# Binding a strand edge and a helix on a fungal N-acetyltransferase domain protein

An exposed β-strand beside a charged helix poses a mixed chemical problem: the strand offers backbone hydrogen bonds, while the neighbouring surface presents aromatic rings among acidic and basic groups. Such a site occurs on our target, an N-acetyltransferase domain-containing protein from leotiomyceta, and the binder is an 89-residue miniprotein. All structures and binding effects described here are computed predictions, not laboratory measurements.

Target sequence: MAHMSSQTWQRDDFYISTDSSSIPLQQLNELFGQEDFSWGKPLAESQLRAMMDSSVCFALFKGHPSAAAPQLVGLGRWITDHVTVVYVNDIYVNKEYRGMGLARWMLECMDDKLKMLPDLRGTIMIVEKDTPTEQLYRKHFAMEDLAAPSILLDRKGPGSTS

Starting binder: MTEEELNRIMEFDVYLEEDGQIRFVKQLKTIREILEYYREISSSHSPEDRSRVYISTDDDDPDYWKIRAPKRLEDGSLGYVYFHIKRIR

This is the structural model for those sequences.
């Protein structure tokens, strides 16, 4: 029975992999601890493992997949039932690698996998309004406002940083 | 991937998907040749468009590789073509 399988995309000196076993936990927590990663924070390793096991992580690495020591430089994450809905979260590229089209590329890789879901009802994300990031998602990931008369409701949890 | 794995003799057919049509392009013998073909396609594009070329694999189908490359449409918008690289033996 087909579920979404792990995939690898390579571009220049970078690759993206959805193989969660390839992600070094220490490096993932270092990414969550960056000052401009304001919507999250480092987690205990057991919580990181639980999060990754219930997500599809698009890990962005510098180098080649054959390299002995992976270097995590970005992330994008789906929470999904693999069939009807995808919630996109945690899109981030380390500052030193910005301006290279890597976030756009990650969105394109995500789009590639979304097209494998024939029963997908919708893809949801939360983004700060009137930012370059919003325009990136509209332009390169086809995100639109939620159609009227629907609205999005939110309830903050204990782990919220806002 | 090891040098041994890259150079292992296999046989792959390359098909180009463009505008809903699929045609045979060539045969490649090794994974190294697949990666070289990706680099050839990438280098044939302008620096602006190179960032839009990528190669991908599926862990559940290791005999299948896909390269996406940009194509400028008649109205100036950006489209894509796909090279499907499938092992045949």
């Amino acid at each position: 029975m087909a579920h979404m399988s792990s995939q690898t995309w390579q571009r220049d000196d970078f690759y993206i992999s959805t193989d969660s076993s390839s992600i070094p936990l220490q490096q993932l927590n270092e990414l969550f601890g960056q000052e401009d990663f304001s919507w999250g924070k480092p987690l205990a390793e057991s919580q990181l493992r639980a999060m990754m096991d219930s997500s599809v992580c698009f890990a962005l690495f510098k180098g080649h997949p054959s390299a002995a020591a992976p270097q995590l430089v970005g992330l994008g994450r789906w929470i999904t039932d693999h069939v009807t809905v995808v919630y996109v979260n945690d899109i981030y590229v380390n500052k030193e690698y910005r301006g290279m089209g890597l976030a756009r590329w990650m969105l394109e890789c995500m789009d590639d996998k979304l097209k494998m879901l024939p029963d997908l009802r919708g893809t949801i994300m939360i983004v700060e309004k009137d930012t370059p990031t919003e325009q990136l998602y509209r332009k390169h990931f086809a995100m639109e406002d939620l159609a009227a008369p629907s609205i999005l409701l939110d309830r903050k949890g204990p782990g919220s940083t806002s | 991937m090891t040098e041994e794995e890259l150079n292992r003799i296999m046989e792959f057919d390359v098909y180009l998907e463009e505008d809903g049509q699929i045609r045979f392009v060539k045969q490649l013998k090794t994974i190294r040749e697949i990666l070289e073909y990706y680099r050839e396609i990438s280098s044939s594009h302008s620096p602006e468009d190179r960032s839009r070329v990528y190669i991908s694999t599926d862990d559940d189908d290791p005999d299948y590789w896909k390269i996406r490359a940009p194509k400028r449409l008649e109205d100036g918008s950006l489209g894509y073509v796909y090279f499907h690289i499938k092992r045949i033996r």

The binder's third strand and the following loop pair with the backbone of target Ser6, Thr8 and Gln10. Nearby binder side chains reach target Trp9 and the helix bearing Arg104, Trp105, Glu108 and Asp112. Each step makes one or more swaps in the baseline, meaning the best binder so far.

## The pairing strand and its neighbouring helices

Step 1 is Y54M, replacing a third-strand tyrosine that rests against target Trp9 and Trp105. Given this swap, the model would expect diminished binding, and Tyr54 stays. No reliable binding arrangement emerges, so the new contacts are unknown. A flexible methionine is probably a poor substitute for a flat ring against these tryptophans.

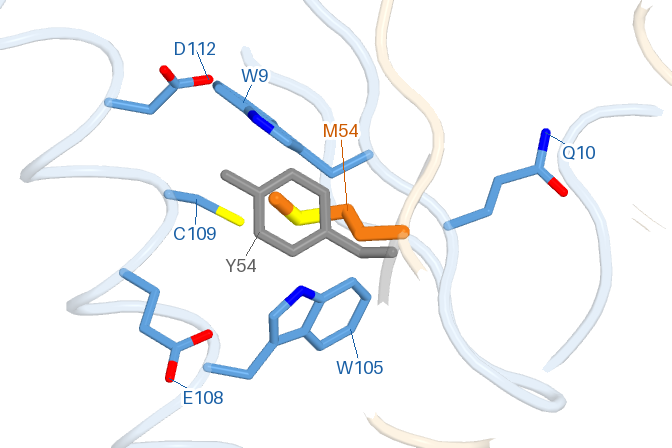
Y54M near target Trp9, Trp105 and Asp112, with the old side chain gray, the new one orange and target residues blue. Only one of the repeated predictions is pictured each time, with dashes for its possible hydrogen bonds; the text counts only contacts that most of the models share.

Step 2 is Y38N+S51N+T57G. Binder Tyr38, in the second helix, hydrogen-bonds to the backbone of target Asp12; Ser51, in the third helix, bonds to target Arg11 and Arg104; and Thr57 pairs with target Thr8. The predicted call is worse, and the swaps are dropped. Again the model cannot place the binder with confidence. Glycine may loosen the strand, or Asn38 may fall short of its partner, but the effects cannot be separated.

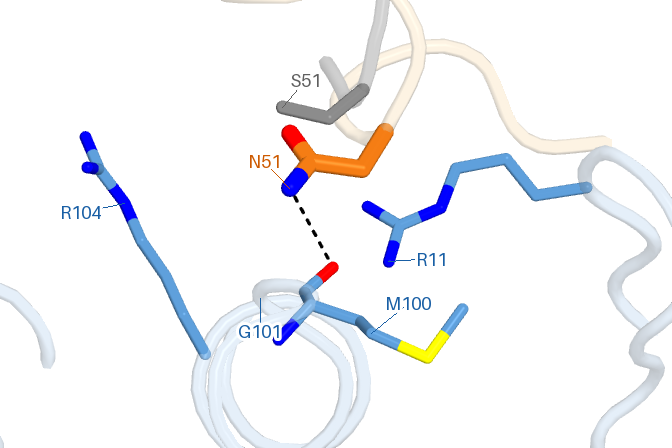
S51N near target Arg11, Met100 and Arg104.

Step 3, S51D, changes only the serine whose backbone bonds to target Arg11 and whose hydroxyl bonds to Arg104. Introducing it increases predicted affinity, and it joins the baseline. Asp51 forms a salt bridge with target Arg104, lies against Arg11 and makes backbone hydrogen bonds to both. A carboxylate plausibly suits a position flanked by arginines.

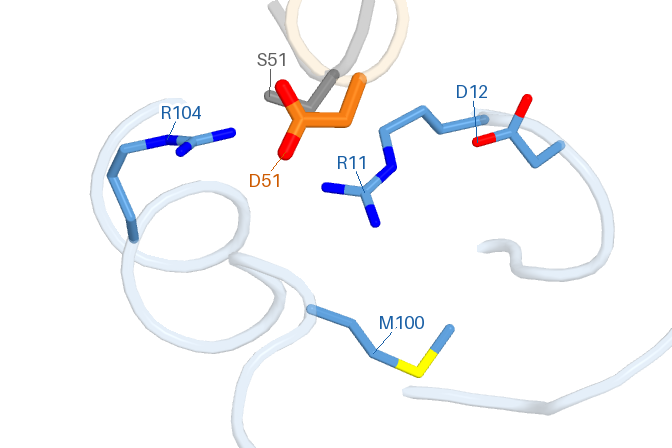
S51D near target Arg11, Asp12 and Arg104.

Step 4 is L35Q+Y54W. Leu35, in the binder's second helix, has no lasting target contact, while Tyr54 now touches target Trp9, Arg11 and Trp105 and hydrogen-bonds to Asp112. This binder is predicted to outbind the baseline, and both swaps are kept. Trp54 rests against target Trp9, Trp105 and Asp112. Binder Asp59 gains hydrogen bonds to target Ser6 and Thr8, although binder Arg52 loses its salt bridge to Glu108. Since Gln35 makes no steady contact, the broader ring is the likelier cause, though it is not tested alone.

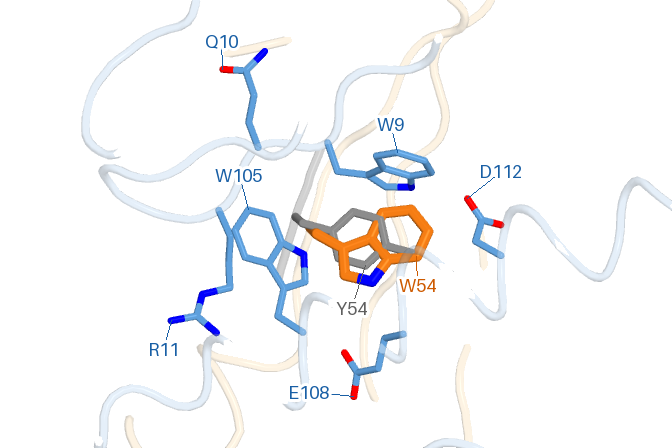
Y54W beside target Trp9, Trp105 and Asp112.

Step 5 is T57H, at a strand position that pairs with target Thr8 through its backbone. The model expects improved binding, so His57 is carried forward. It preserves the pairing, settles against Thr8 and adds a backbone hydrogen bond to target Gln7. The imidazole may help seat the strand by covering more of its partner.

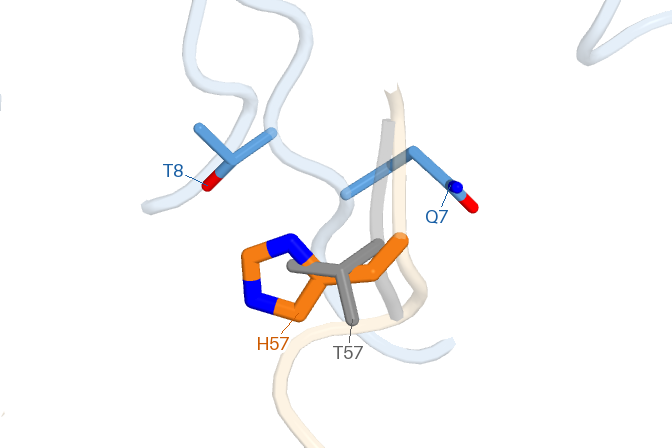
T57H opposite target Gln7 and Thr8.

Step 6 is S56I+D60S. Ser56, on the binder's strand, touches target Trp9, and Asp60, in the loop, touches target Ser5. The predicted call is far worse, and neither is kept. Ile56 still meets Trp9, but Ser60 only grazes the target, binder Trp54 shifts from target Asp112 toward Glu108 and Cys109, and His57 loses its bond to target Gln7. One reading is that the branched isoleucine crowds its neighbours, though the loop swap may contribute.

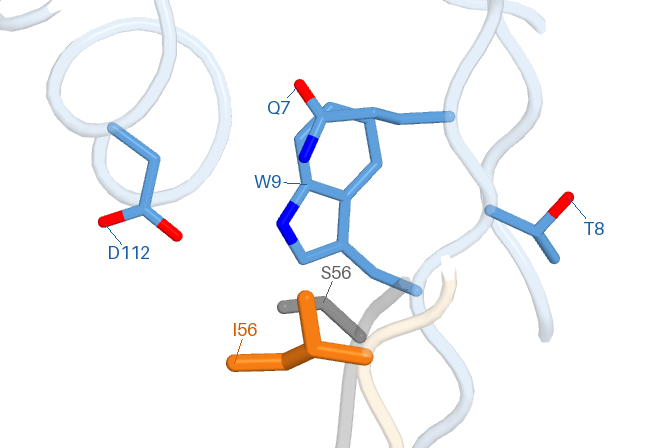
S56I near target Gln7, Trp9 and Asp112.

Step 7, D51S+W54Y, restores two starting residues. Asp51 currently bridges to target Arg104 and touches Arg11, while Trp54 contacts target Trp9, Arg11, Trp105 and Asp112. Introducing the pair decreases modelled affinity, so the baseline stands. Ser51 offers Arg104 only a hydrogen bond, Tyr54 hydrogen-bonds to Asp112, and binder Lys66 loses its salt bridge to that aspartate. This agrees with the earlier inferences about charge and ring size, without apportioning the loss.

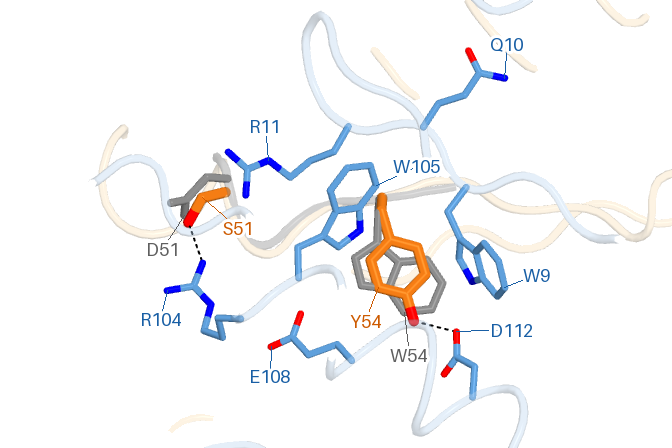
W54Y and D51S with target Trp9, Arg11, Arg104, Trp105 and Asp112.

## The fourth strand and the charged face of the target helix

Step 8 is R68H. Arg68, on the binder's fourth strand, forms a salt bridge with target Glu108 while lying near the like charge of Arg104. The variant is predicted to underperform the baseline and is set aside. His68 scarcely reaches Glu108, and binder His57 and Asp59 lose contacts along the target strand. The bridge apparently matters more than any repulsion relieved by a shorter, mostly neutral side chain.

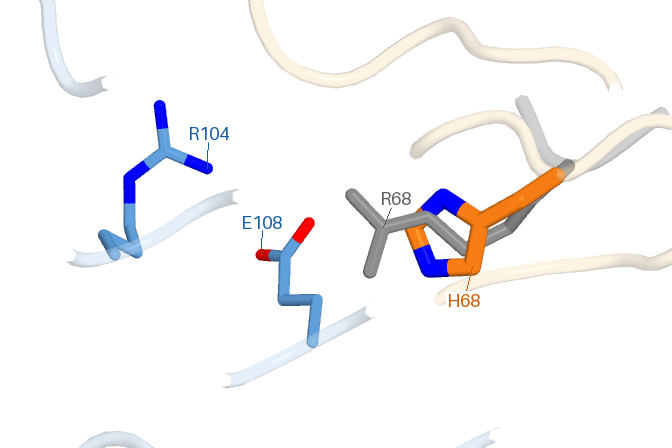
R68H near target Arg104 and Glu108.

Step 9 is D59H+K66D+R68K. In the binder, loop residue Asp59 bonds to target Ser6 and Thr8, while Lys66 and Arg68 bridge to target Asp112 and Glu108, respectively. Given these swaps, the model expects greatly diminished binding, and none is retained. His59 keeps most of the loop contacts, but Asp66 has no steady partner and Lys68 turns to Asp112, abandoning Glu108. Reversing a positive charge beside this acidic patch is a plausible cost.

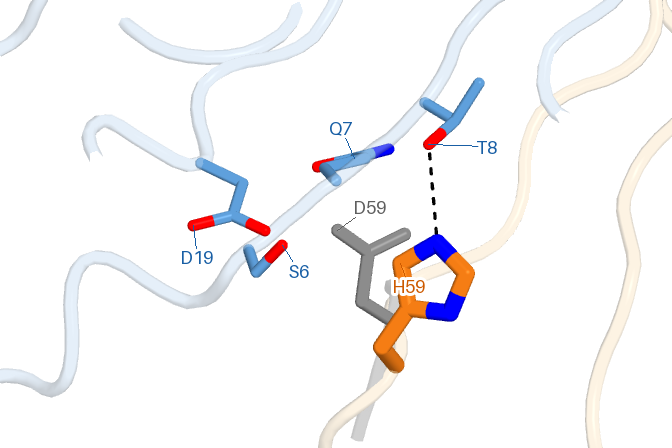
D59H near target Ser6, Gln7 and Thr8.

Step 10, D59P+R68H, replaces the aspartate whose backbone pairs with target Ser6 and the arginine that bridges to target Glu108. The computed call is far worse, leaving the baseline in place. Pro59 touches target Gln7 but bonds to neither Ser6 nor Thr8, and His68 only brushes Glu108. The loss exceeds that of R68H alone, which implicates proline, probably because it has neither a backbone NH nor a polar side chain.

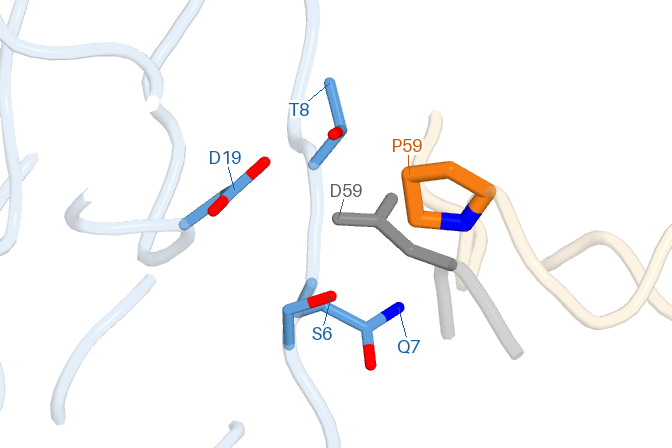
D59P near target Ser6, Gln7 and Thr8.

Step 11 is D51E+R52N+S56D. Binder Asp51 bridges to target Arg104, its helical neighbour Arg52 lies against the same arginine, and Ser56 touches target Trp9. Introducing the swaps sharply decreases predicted affinity, and they are discarded. Glu51 retains the charge yet loses the bridge, suggesting that length matters, while Asn52 hydrogen-bonds to Arg104. Asp56 bonds to target Gln7 but sits close to Asp112, where repulsion may add to the loss.

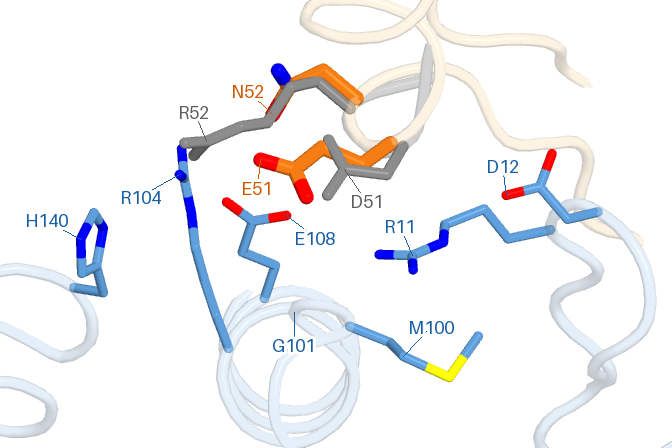
D51E and R52N near target Arg11, Arg104 and Glu108.

## The second helix and the rim of the interface

Step 12 is Y38Q+S42L+R68V. Binder Tyr38 bonds to the backbone of target Asp12, Ser42 has no steady partner, and Arg68 bridges to target Glu108. This binder is expected to underperform the baseline by a wide margin and is not kept. Gln38 and Leu42 merely skim the target, and Val68 makes no lasting contact. Losing the hydrogen bond and the salt bridge together probably explains the size of the drop.

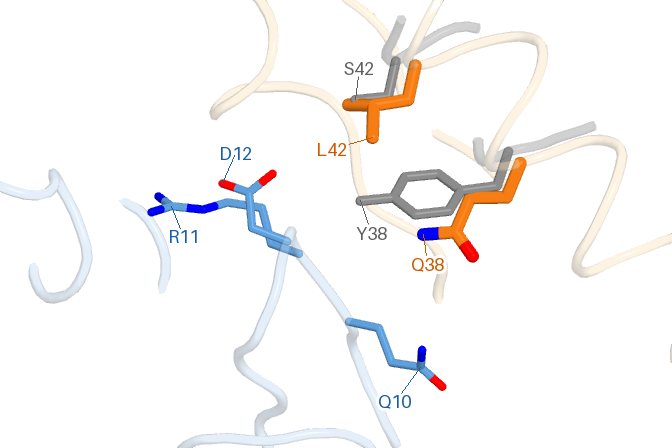
Y38Q and S42L near target Gln10, Arg11 and Asp12.

Step 13, E36D, shortens a second-helix side chain with no persistent target contact. The model expects essentially unaltered binding, and Glu36 remains. Asp36 also finds no partner, so conserving the charge here presumably changes little.

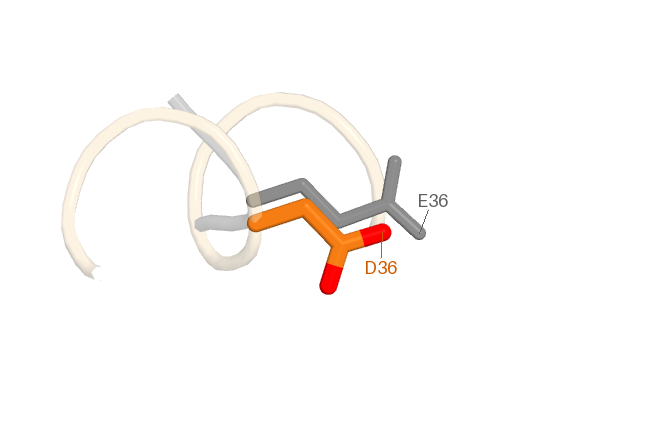
E36D, with no target residue close enough to be drawn.

Step 14 is R39K+D60N. Arg39, in the same binder helix, does not steadily engage the target, while Asp60 touches target Ser5. The predicted call is worse, and both swaps are dropped. Lys39 remains unengaged and Asn60 still touches Ser5, so their own contacts do not explain the result. Binder His57 and Asp59 lose some contacts with the target strand, perhaps indirectly.

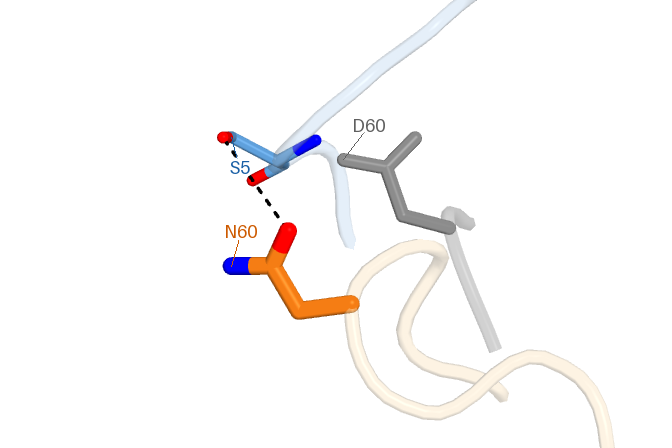
D60N beside target Ser5.

Step 15 is R52Y+D60G+K66R. Binder Arg52 lies against the similarly charged target Arg104, Asp60 touches target Ser5, and Lys66 bridges to target Asp112. Introducing these swaps increases predicted affinity, and all three enter the baseline. Tyr52 rests on Arg104, Arg66 keeps the bridge, and Gly60 makes only glancing contact. Binder Asp51 moves its salt bridge to target Arg11, while Trp54 loses contact with target Arg11 and Trp105. Exchanging a repelling charge for an aromatic ring is an attractive explanation, but no swap is isolated.

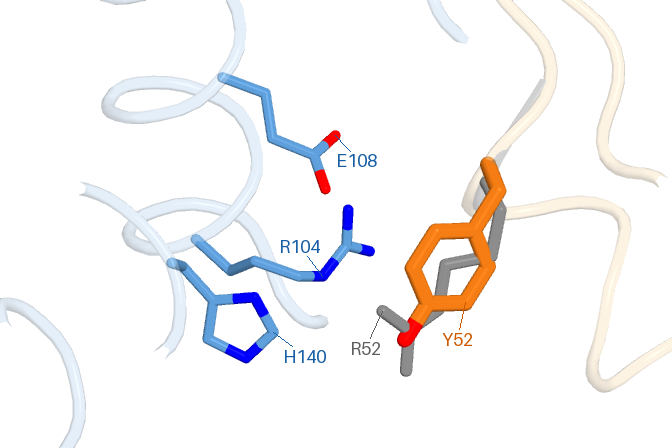
R52Y near target Arg104, Glu108 and His140.

Step 16 is Y52F+V53I. Tyr52 rests on target Arg104, and Val53, in the adjoining binder loop, lightly touches target Gln10 and Arg11. The variant is predicted to underperform the baseline and is set aside. Both new residues keep the same contacts, leaving the cause unclear; either the missing hydroxyl or the added bulk could matter.

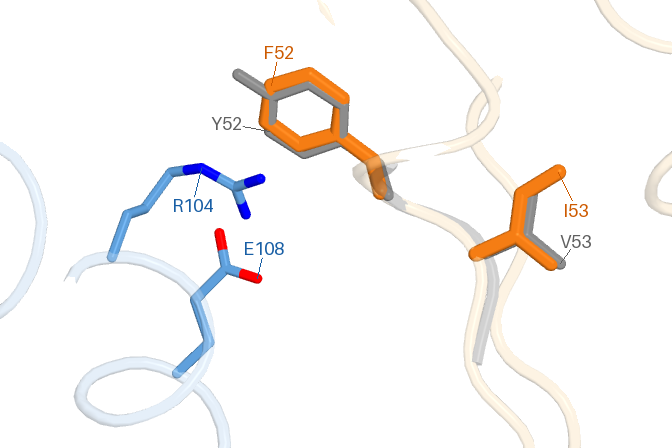
Y52F and V53I with target Arg104 and Glu108.

## The whole interface

The best design is the baseline from step 15, carrying L35Q+S51D+R52Y+Y54W+T57H+D60G+K66R. It is predicted to bind far better than the start, and its interface is modelled with confidence.

Final binder: MTEEELNRIMEFDVYLEEDGQIRFVKQLKTIREIQEYYREISSSHSPEDRDYVWISHDDGDPDYWRIRAPKRLEDGSLGYVYFHIKRIR

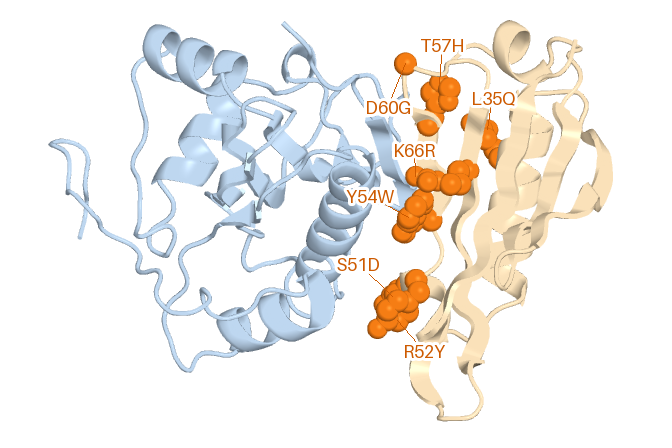
The final complex, with the target pale blue, the binder pale orange and side chains that differ from the start as orange spheres.

The predictions favor a binder whose positions 55, 57 and 59 pair with the backbone of target Gln10, Thr8 and Ser6. Along this stretch they favor a large aromatic at 54 against target Trp9, a small polar serine at 56 and histidine at 57. Around it, they favor a short acid at 51 between target Arg11 and Arg104, and long basic side chains at 66 and 68 facing target Asp112 and Glu108. Tyrosines at 38 and 52, meeting target Asp12 and Arg104, are supported only by combined swaps, as are the choices at 56 and 66.

The predictions disfavor methionine at 54, proline at 59 and side chains at 68 that give up target Glu108. With less certainty, they also argue against bulk or negative charge at 56, a longer acid at 51 and an acid at 66.